The site on this target, a bacterial peptidyl-prolyl cis-trans isomerase, poses a mixed chemical problem. Aromatic and aliphatic side chains lie among charged groups and exposed backbone, so a binder must cover greasy surface without leaving polar atoms unpaired.

Target sequence: MKTVKQGDTIRVHYTGRLEDGTVFDSSENRPPLEFTVGEGEVISGLERGVVGMNIGETKIITIPPELGYGHYMKERIFEMDRKKMPGNFNIDVGLRLQMYRADGMPVMVTVIGISENTLTMDANHPLAGKTLIFETKLVEIV

Starting design, a 94-residue minibinder: MPKITVEEFLEKLRERGIDLEEAVKTGDKEKIADAMYKIVANNELLDQYARLFRETKDPLLIKAMLEWYKYVLEKNKGYPPVYAVKLIRKIEEQ

All structures and binding effects here are computed by a model, not measured. Each trial makes one or two swaps in the baseline, the best binder so far.

The first trial is G78N/Y79W, in a binder loop where the G78 backbone hydrogen-bonds to target R96 and Y79 packs on target F24, P126 and L127. By the model's reckoning, the variant is a far weaker binder than the baseline. No reliable pose emerges. Both swaps add bulk, and either might disturb the loop's fit.

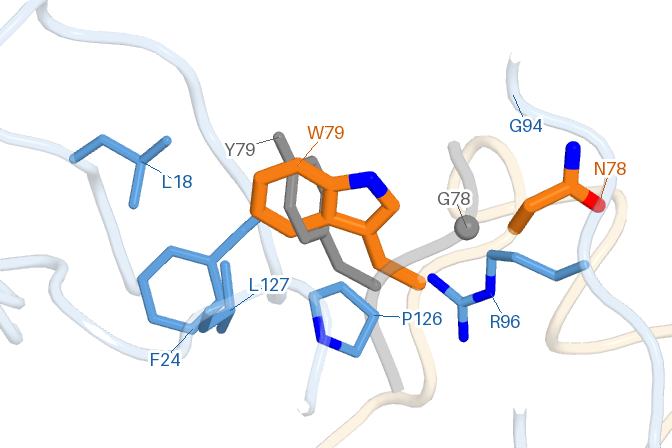
G78N/Y79W near target F24, R96, P126 and L127, with old side chains gray, new ones orange and target residues blue. Each close-up shows one of several predicted models, with close polar atoms joined by dashes; a bond that most other predictions lack is treated as absent in the text.

Trial 2 tests Y83D/K90R in helix 6. Y83 packs on target Y14, S27, R30 and L33 and hydrogen-bonds to the P31 backbone, while K90 grazes target E41. The variant is predicted to bind much less strongly. D83 pairs with target Y14 and R30, and R90 forms a salt bridge with E41. These gains probably cannot offset losing the ring and placing a carboxylate beside target D25.

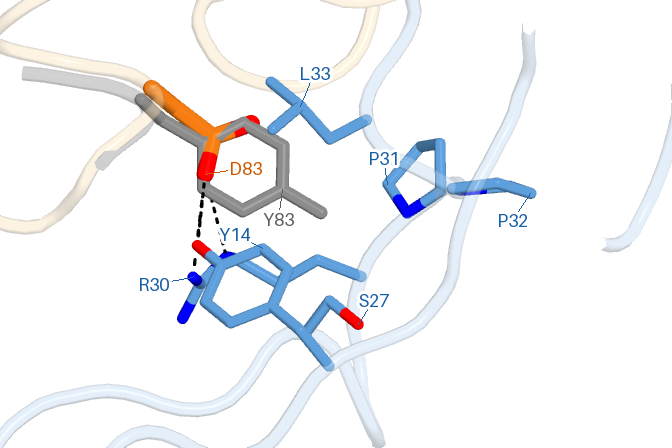
Y83D with target Y14, S27, R30 and L33.

Trial 3 is F53Y/K70E, at positions that only brush target M105 and Q98, respectively. Set against the baseline, this is a stronger binder in the model, and both swaps are kept. The E70 backbone hydrogen-bonds to target Q98, Y53 remains peripheral, and binder M65 now packs on target M105. Closer seating of helix 5 may explain the gain, which cannot be assigned to either swap.

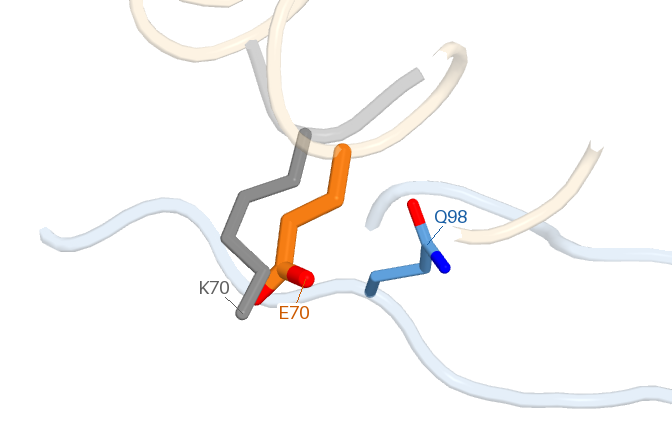
K70E with target Q98.

Trial 4, Y37R/Y79F, changes the tyrosine lying on target R30 and the one covering target F24, P126 and L127. Carrying these swaps, the binder forms a far weaker predicted interaction and has no dependable pose. R37 could repel target R30, or the hydroxyl of binder Y79 could matter.

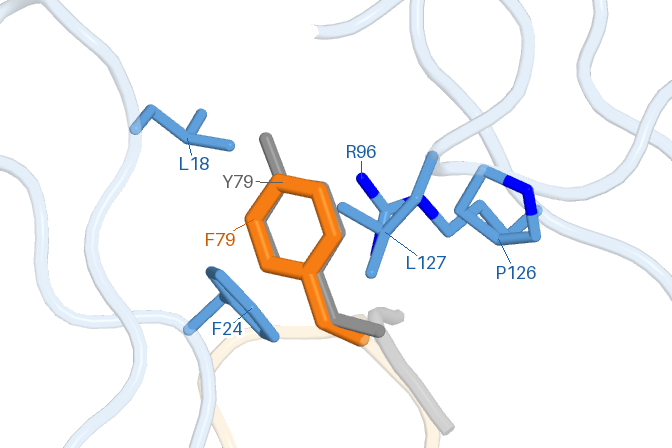
Y79F with target F24, P126 and L127.

Trial 5 makes the single swap E93K, at a loop position without lasting target contact. The model finds it as good a binder as the baseline, which stays. K93 hydrogen-bonds to the backbone of target E39, and binder R89 packs on target I43. An exposed hydrogen bond competes with water and probably adds little.

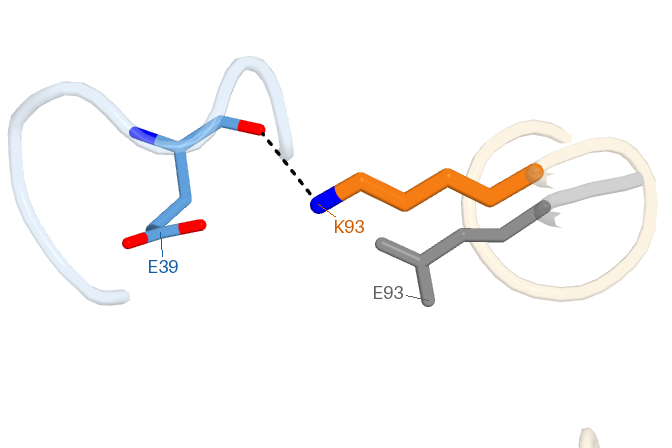
E93K with target E39.

Trial 6 tests M65L/R89M. M65 packs on target M105 and P106, and R89 hydrogen-bonds to the backbone of target G40 and V42. In the prediction, the variant seems to bind less strongly. L65 retains only M105, while M89 rests on target E41 and cannot replace arginine's hydrogen bonds. Binder V82 also leaves target V42, so several losses may contribute.

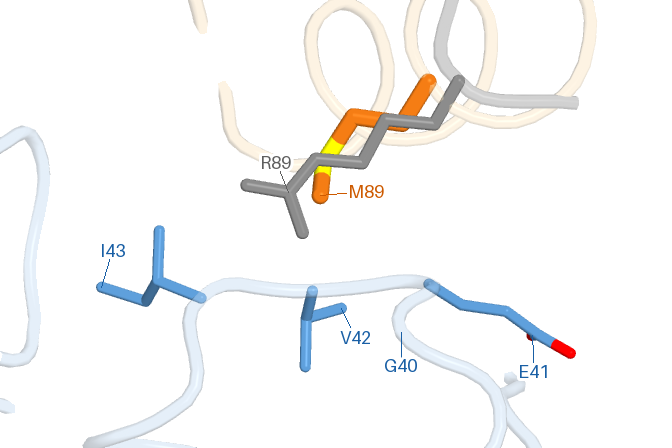
R89M with target G40, E41, V42 and I43.

Trial 7 is Y69F/N76G in helix 5. Binder Y69 packs on target Q98 and P106, and N76 hydrogen-bonds to the backbone of target F24. Against the baseline, this is a weaker predicted binder. F69 keeps only P106, and G76 has no persistent contact. Either missing polar group could be responsible, as could glycine's tendency to loosen a helix.

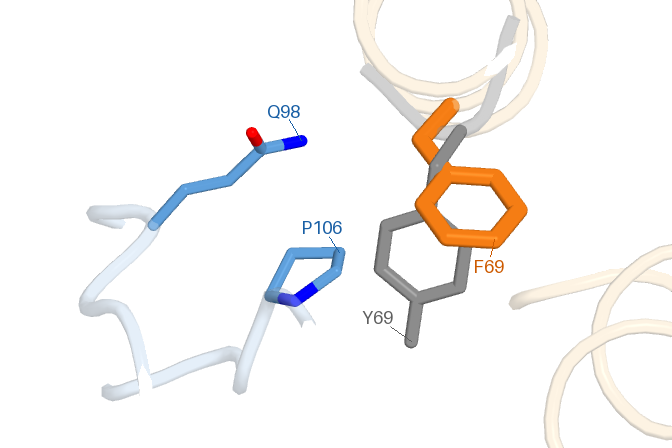
Y69F with target Q98 and P106.

Trial 8 tests E70L/K86R. The E70 backbone bonds to target Q98, while K86 hydrogen-bonds to the backbone of target E34 and forms a salt bridge with E41. With these swaps, the modelled interaction is far weaker. L70 merely packs on Q98, whereas R86 keeps both polar links and adds packing on target L33 and F35. Binder N43 and G78 lose their backbone hydrogen bonds to target E34 and R96, suggesting that the binder shifts, perhaps to fit the larger arginine.

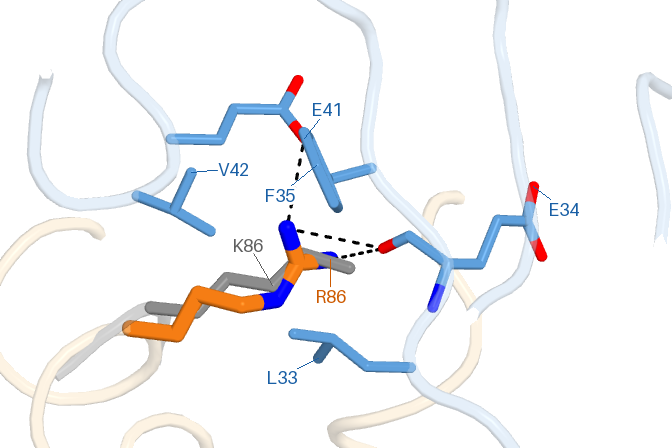
K86R with target L33, E34, F35 and E41.

Trial 9, Y53A, truncates a helix 4 residue at the fringe of target M105. The model rates the variant a weaker binder. A53 makes no stable contact, and binder M65 loses its packing on M105. That packing first appeared with F53Y/K70E, so the tyrosine may act indirectly by supporting M65.

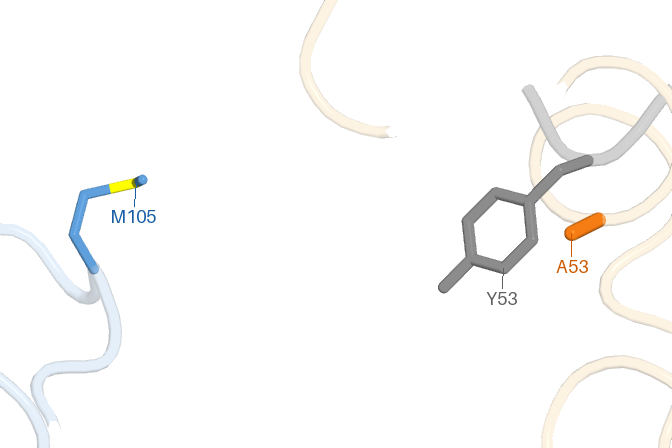
Y53A with target M105.

Trial 10 is V85E, where the valine packs on target Y69. The variant is expected to bind more strongly and becomes the baseline. E85 still lies on that ring and adds a hydrogen bond to target H125, while binder K86 and R89 gain packing on target F35 and V42. Glutamate likely suits this spot because its methylenes preserve the packing while its carboxylate reaches a polar partner.

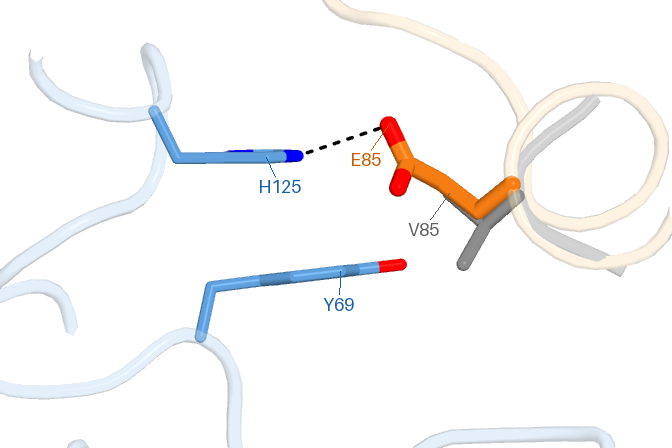
V85E with target Y69 and H125.

Trial 11 tests Y83F/K86L. Y83 packs on target Y14, S27 and L33 and bonds to the P31 and L33 backbone; K86 engages target E34, F35 and E41. Compared with the baseline, this is a far weaker computed binder. F83 packs on target Y14, P32 and L33, and L86 on E41, but neither side chain can hydrogen-bond. Binder K90 takes up a salt bridge with E41, which apparently cannot compensate for the lost polar anchors.

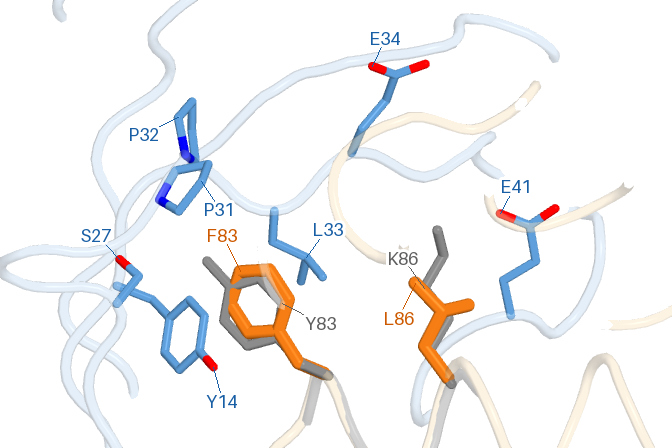
Y83F/K86L with target Y14, P31, L33, E34 and E41.

Trial 12, G78T, changes only the loop glycine whose backbone bonds to target R96. The resulting interaction is predicted to be far weaker. T78 scarcely reaches R96, and binder N43, N76 and Y83 lose hydrogen bonds to target E34, F24 and L33, respectively. The loop probably needs glycine's small size or backbone freedom, which would also fit the result for G78N/Y79W.

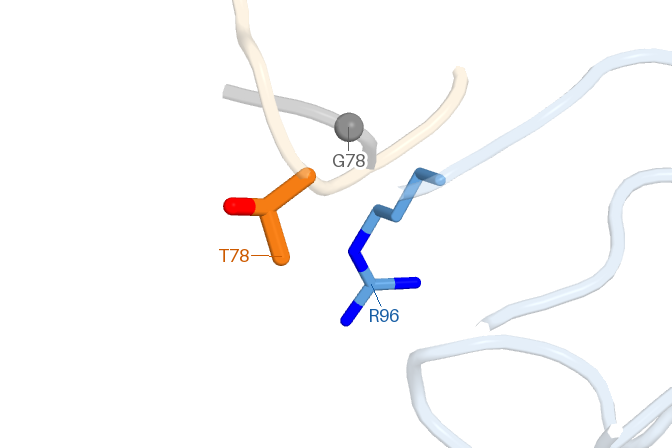
G78T with target R96.

Trial 13 is R89E/E92Y. R89 bonds to the backbone of target G40 and V42 and packs on V42 and I43; E92 forms a salt bridge with target R101 but sits near D103. By the model's estimate, the variant equals the baseline, which is retained. Y92 packs along target D103 to P106 and bonds to the G104 backbone. E89 is nearly detached, and binder E85 loses its bond to target H125, so gains and losses may cancel.

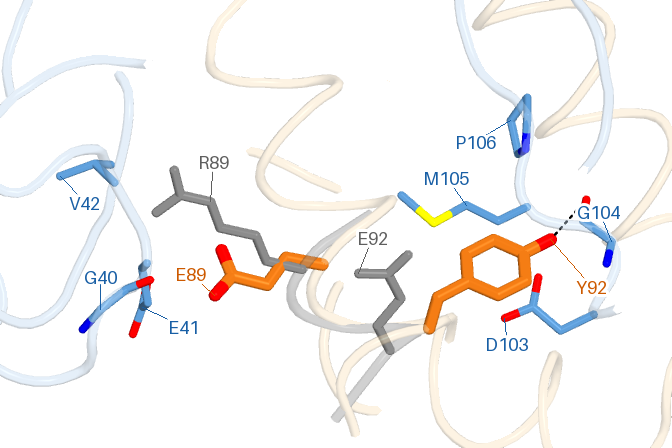
R89E/E92Y with target G40, V42 and D103 to P106.

Trial 14 tests Q48F/L73V. Q48 has no regular target contact, and L73 packs on target M108. The variant appears to bind more strongly in the model, and both swaps carry forward. V73 stays on M108 and binder Y69 joins it, although K86 leaves target F35. The smaller valine may make room for the tyrosine, but F48, still out of contact, could contribute through the binder's fold.

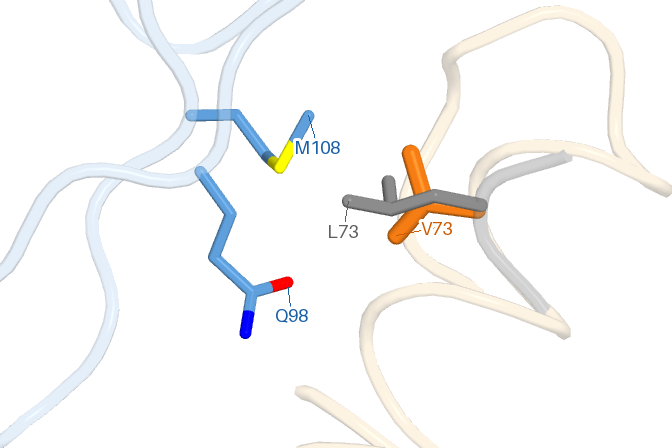
L73V with target Q98 and M108.

Trial 15 is L60E/E93K, at two positions that do not consistently touch the target. Set beside the baseline, it is an equivalent predicted binder and is not kept. E60 finds no partner, and K93 again reaches the backbone of target E39 without evident benefit.

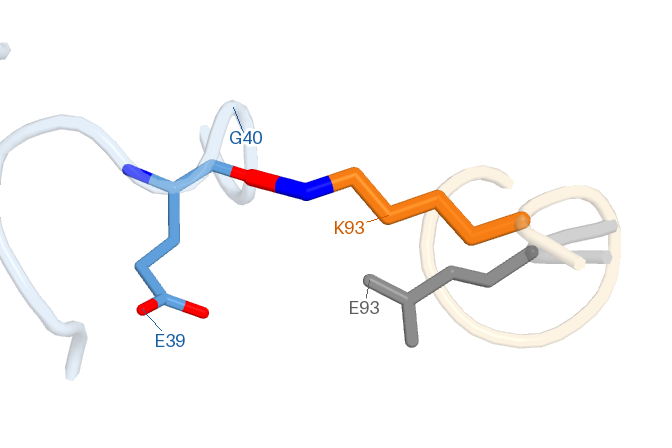
E93K with target E39 and G40.

Trial 16, T56E/E93K, also changes two residues lacking sustained contact. The computed interaction matches that of the baseline, which stands. E56 stays off the target, K93 bonds to the target E39 backbone, and binder I88 loses packing on target P106. These changes are probably too peripheral to matter.

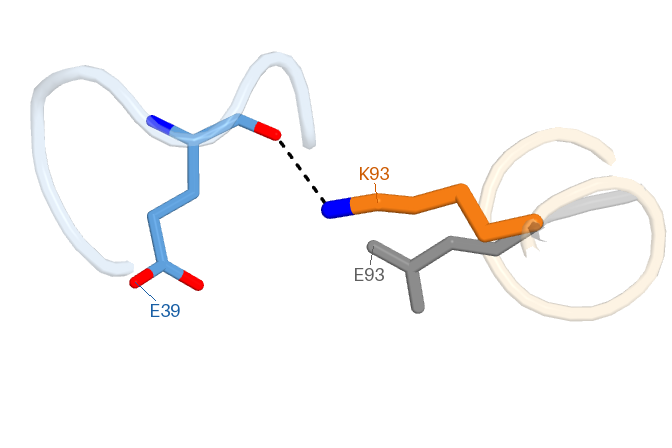
E93K with target E39.

Trial 17 tests L60E alone, away from the interface in helix 5. The model judges it as good a binder as the baseline, and it is not adopted. E60 remains unengaged, consistent with a tolerant position, and a hydrogen bond from binder N43 to target T36 brings no clear gain.

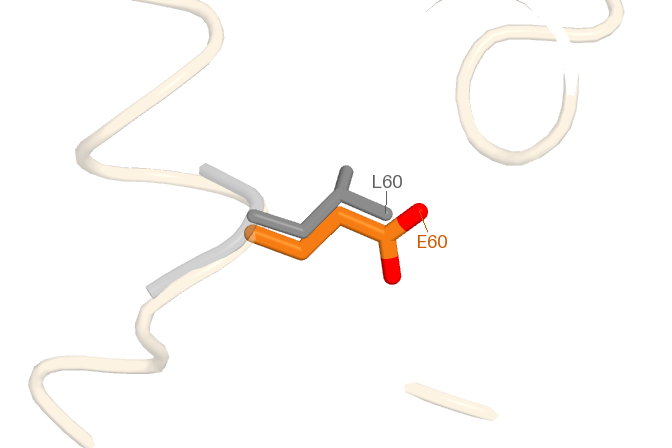
L60E, with no target residue close enough to draw.

Trial 18 is A41P/P80L. A41, in helix 3, packs on target P31, and the loop residue P80 packs on target H125 and P126. The variant is predicted to bind far less strongly, and no trustworthy pose is found. A new proline may distort the helix, and removing the old one may loosen the loop.

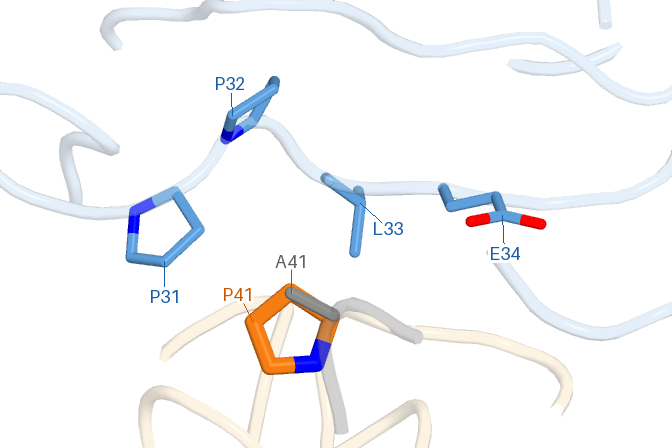
A41P with target P31, P32, L33 and E34.

The best design overall is that of trial 14, carrying Q48F/F53Y/K70E/L73V/V85E. It is predicted to bind far more strongly than the start, with a confidently modelled interface.

Final design: MPKITVEEFLEKLRERGIDLEEAVKTGDKEKIADAMYKIVANNELLDFYARLYRETKDPLLIKAMLEWYEYVVEKNKGYPPVYAEKLIRKIEEQ

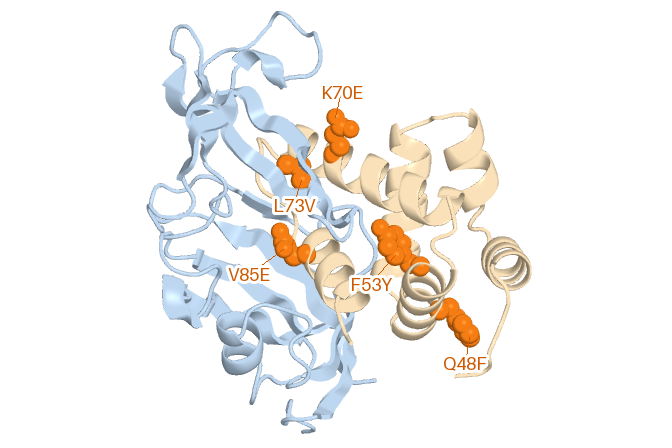
The final complex, target pale blue and binder pale orange, with side chains that differ from the start as orange spheres.

The predictions favor a binder that combines close packing with well-placed polar groups. Its loop keeps glycine at 78 against target R96, with Y79 and P80 covering target F24, H125, P126 and L127. Helix 6 sets V82 against target Y14, L33 and F134, and uses side chains that both pack and hydrogen-bond: Y83 for the target P31 and L33 backbone, E85 for target Y69 and H125, and K86 for target E34 and E41. R89 serves the target G40 and V42 backbone, though its loss is tolerated alongside tyrosine at 92. Helix 5 covers target Q98, M105, P106 and M108 with M65, Y69, E70 and a compact V73, apparently supported by binder Y53.

The predictions disfavor threonine at binder position 78 and alanine at 53. On the evidence of paired swaps only, they also argue against altering 79 or 80, stripping polar groups from 69, 76, 83 or 86, and using aspartate at 83 or arginine at 86. Charge changes at 56, 60 and 93 make little predicted difference.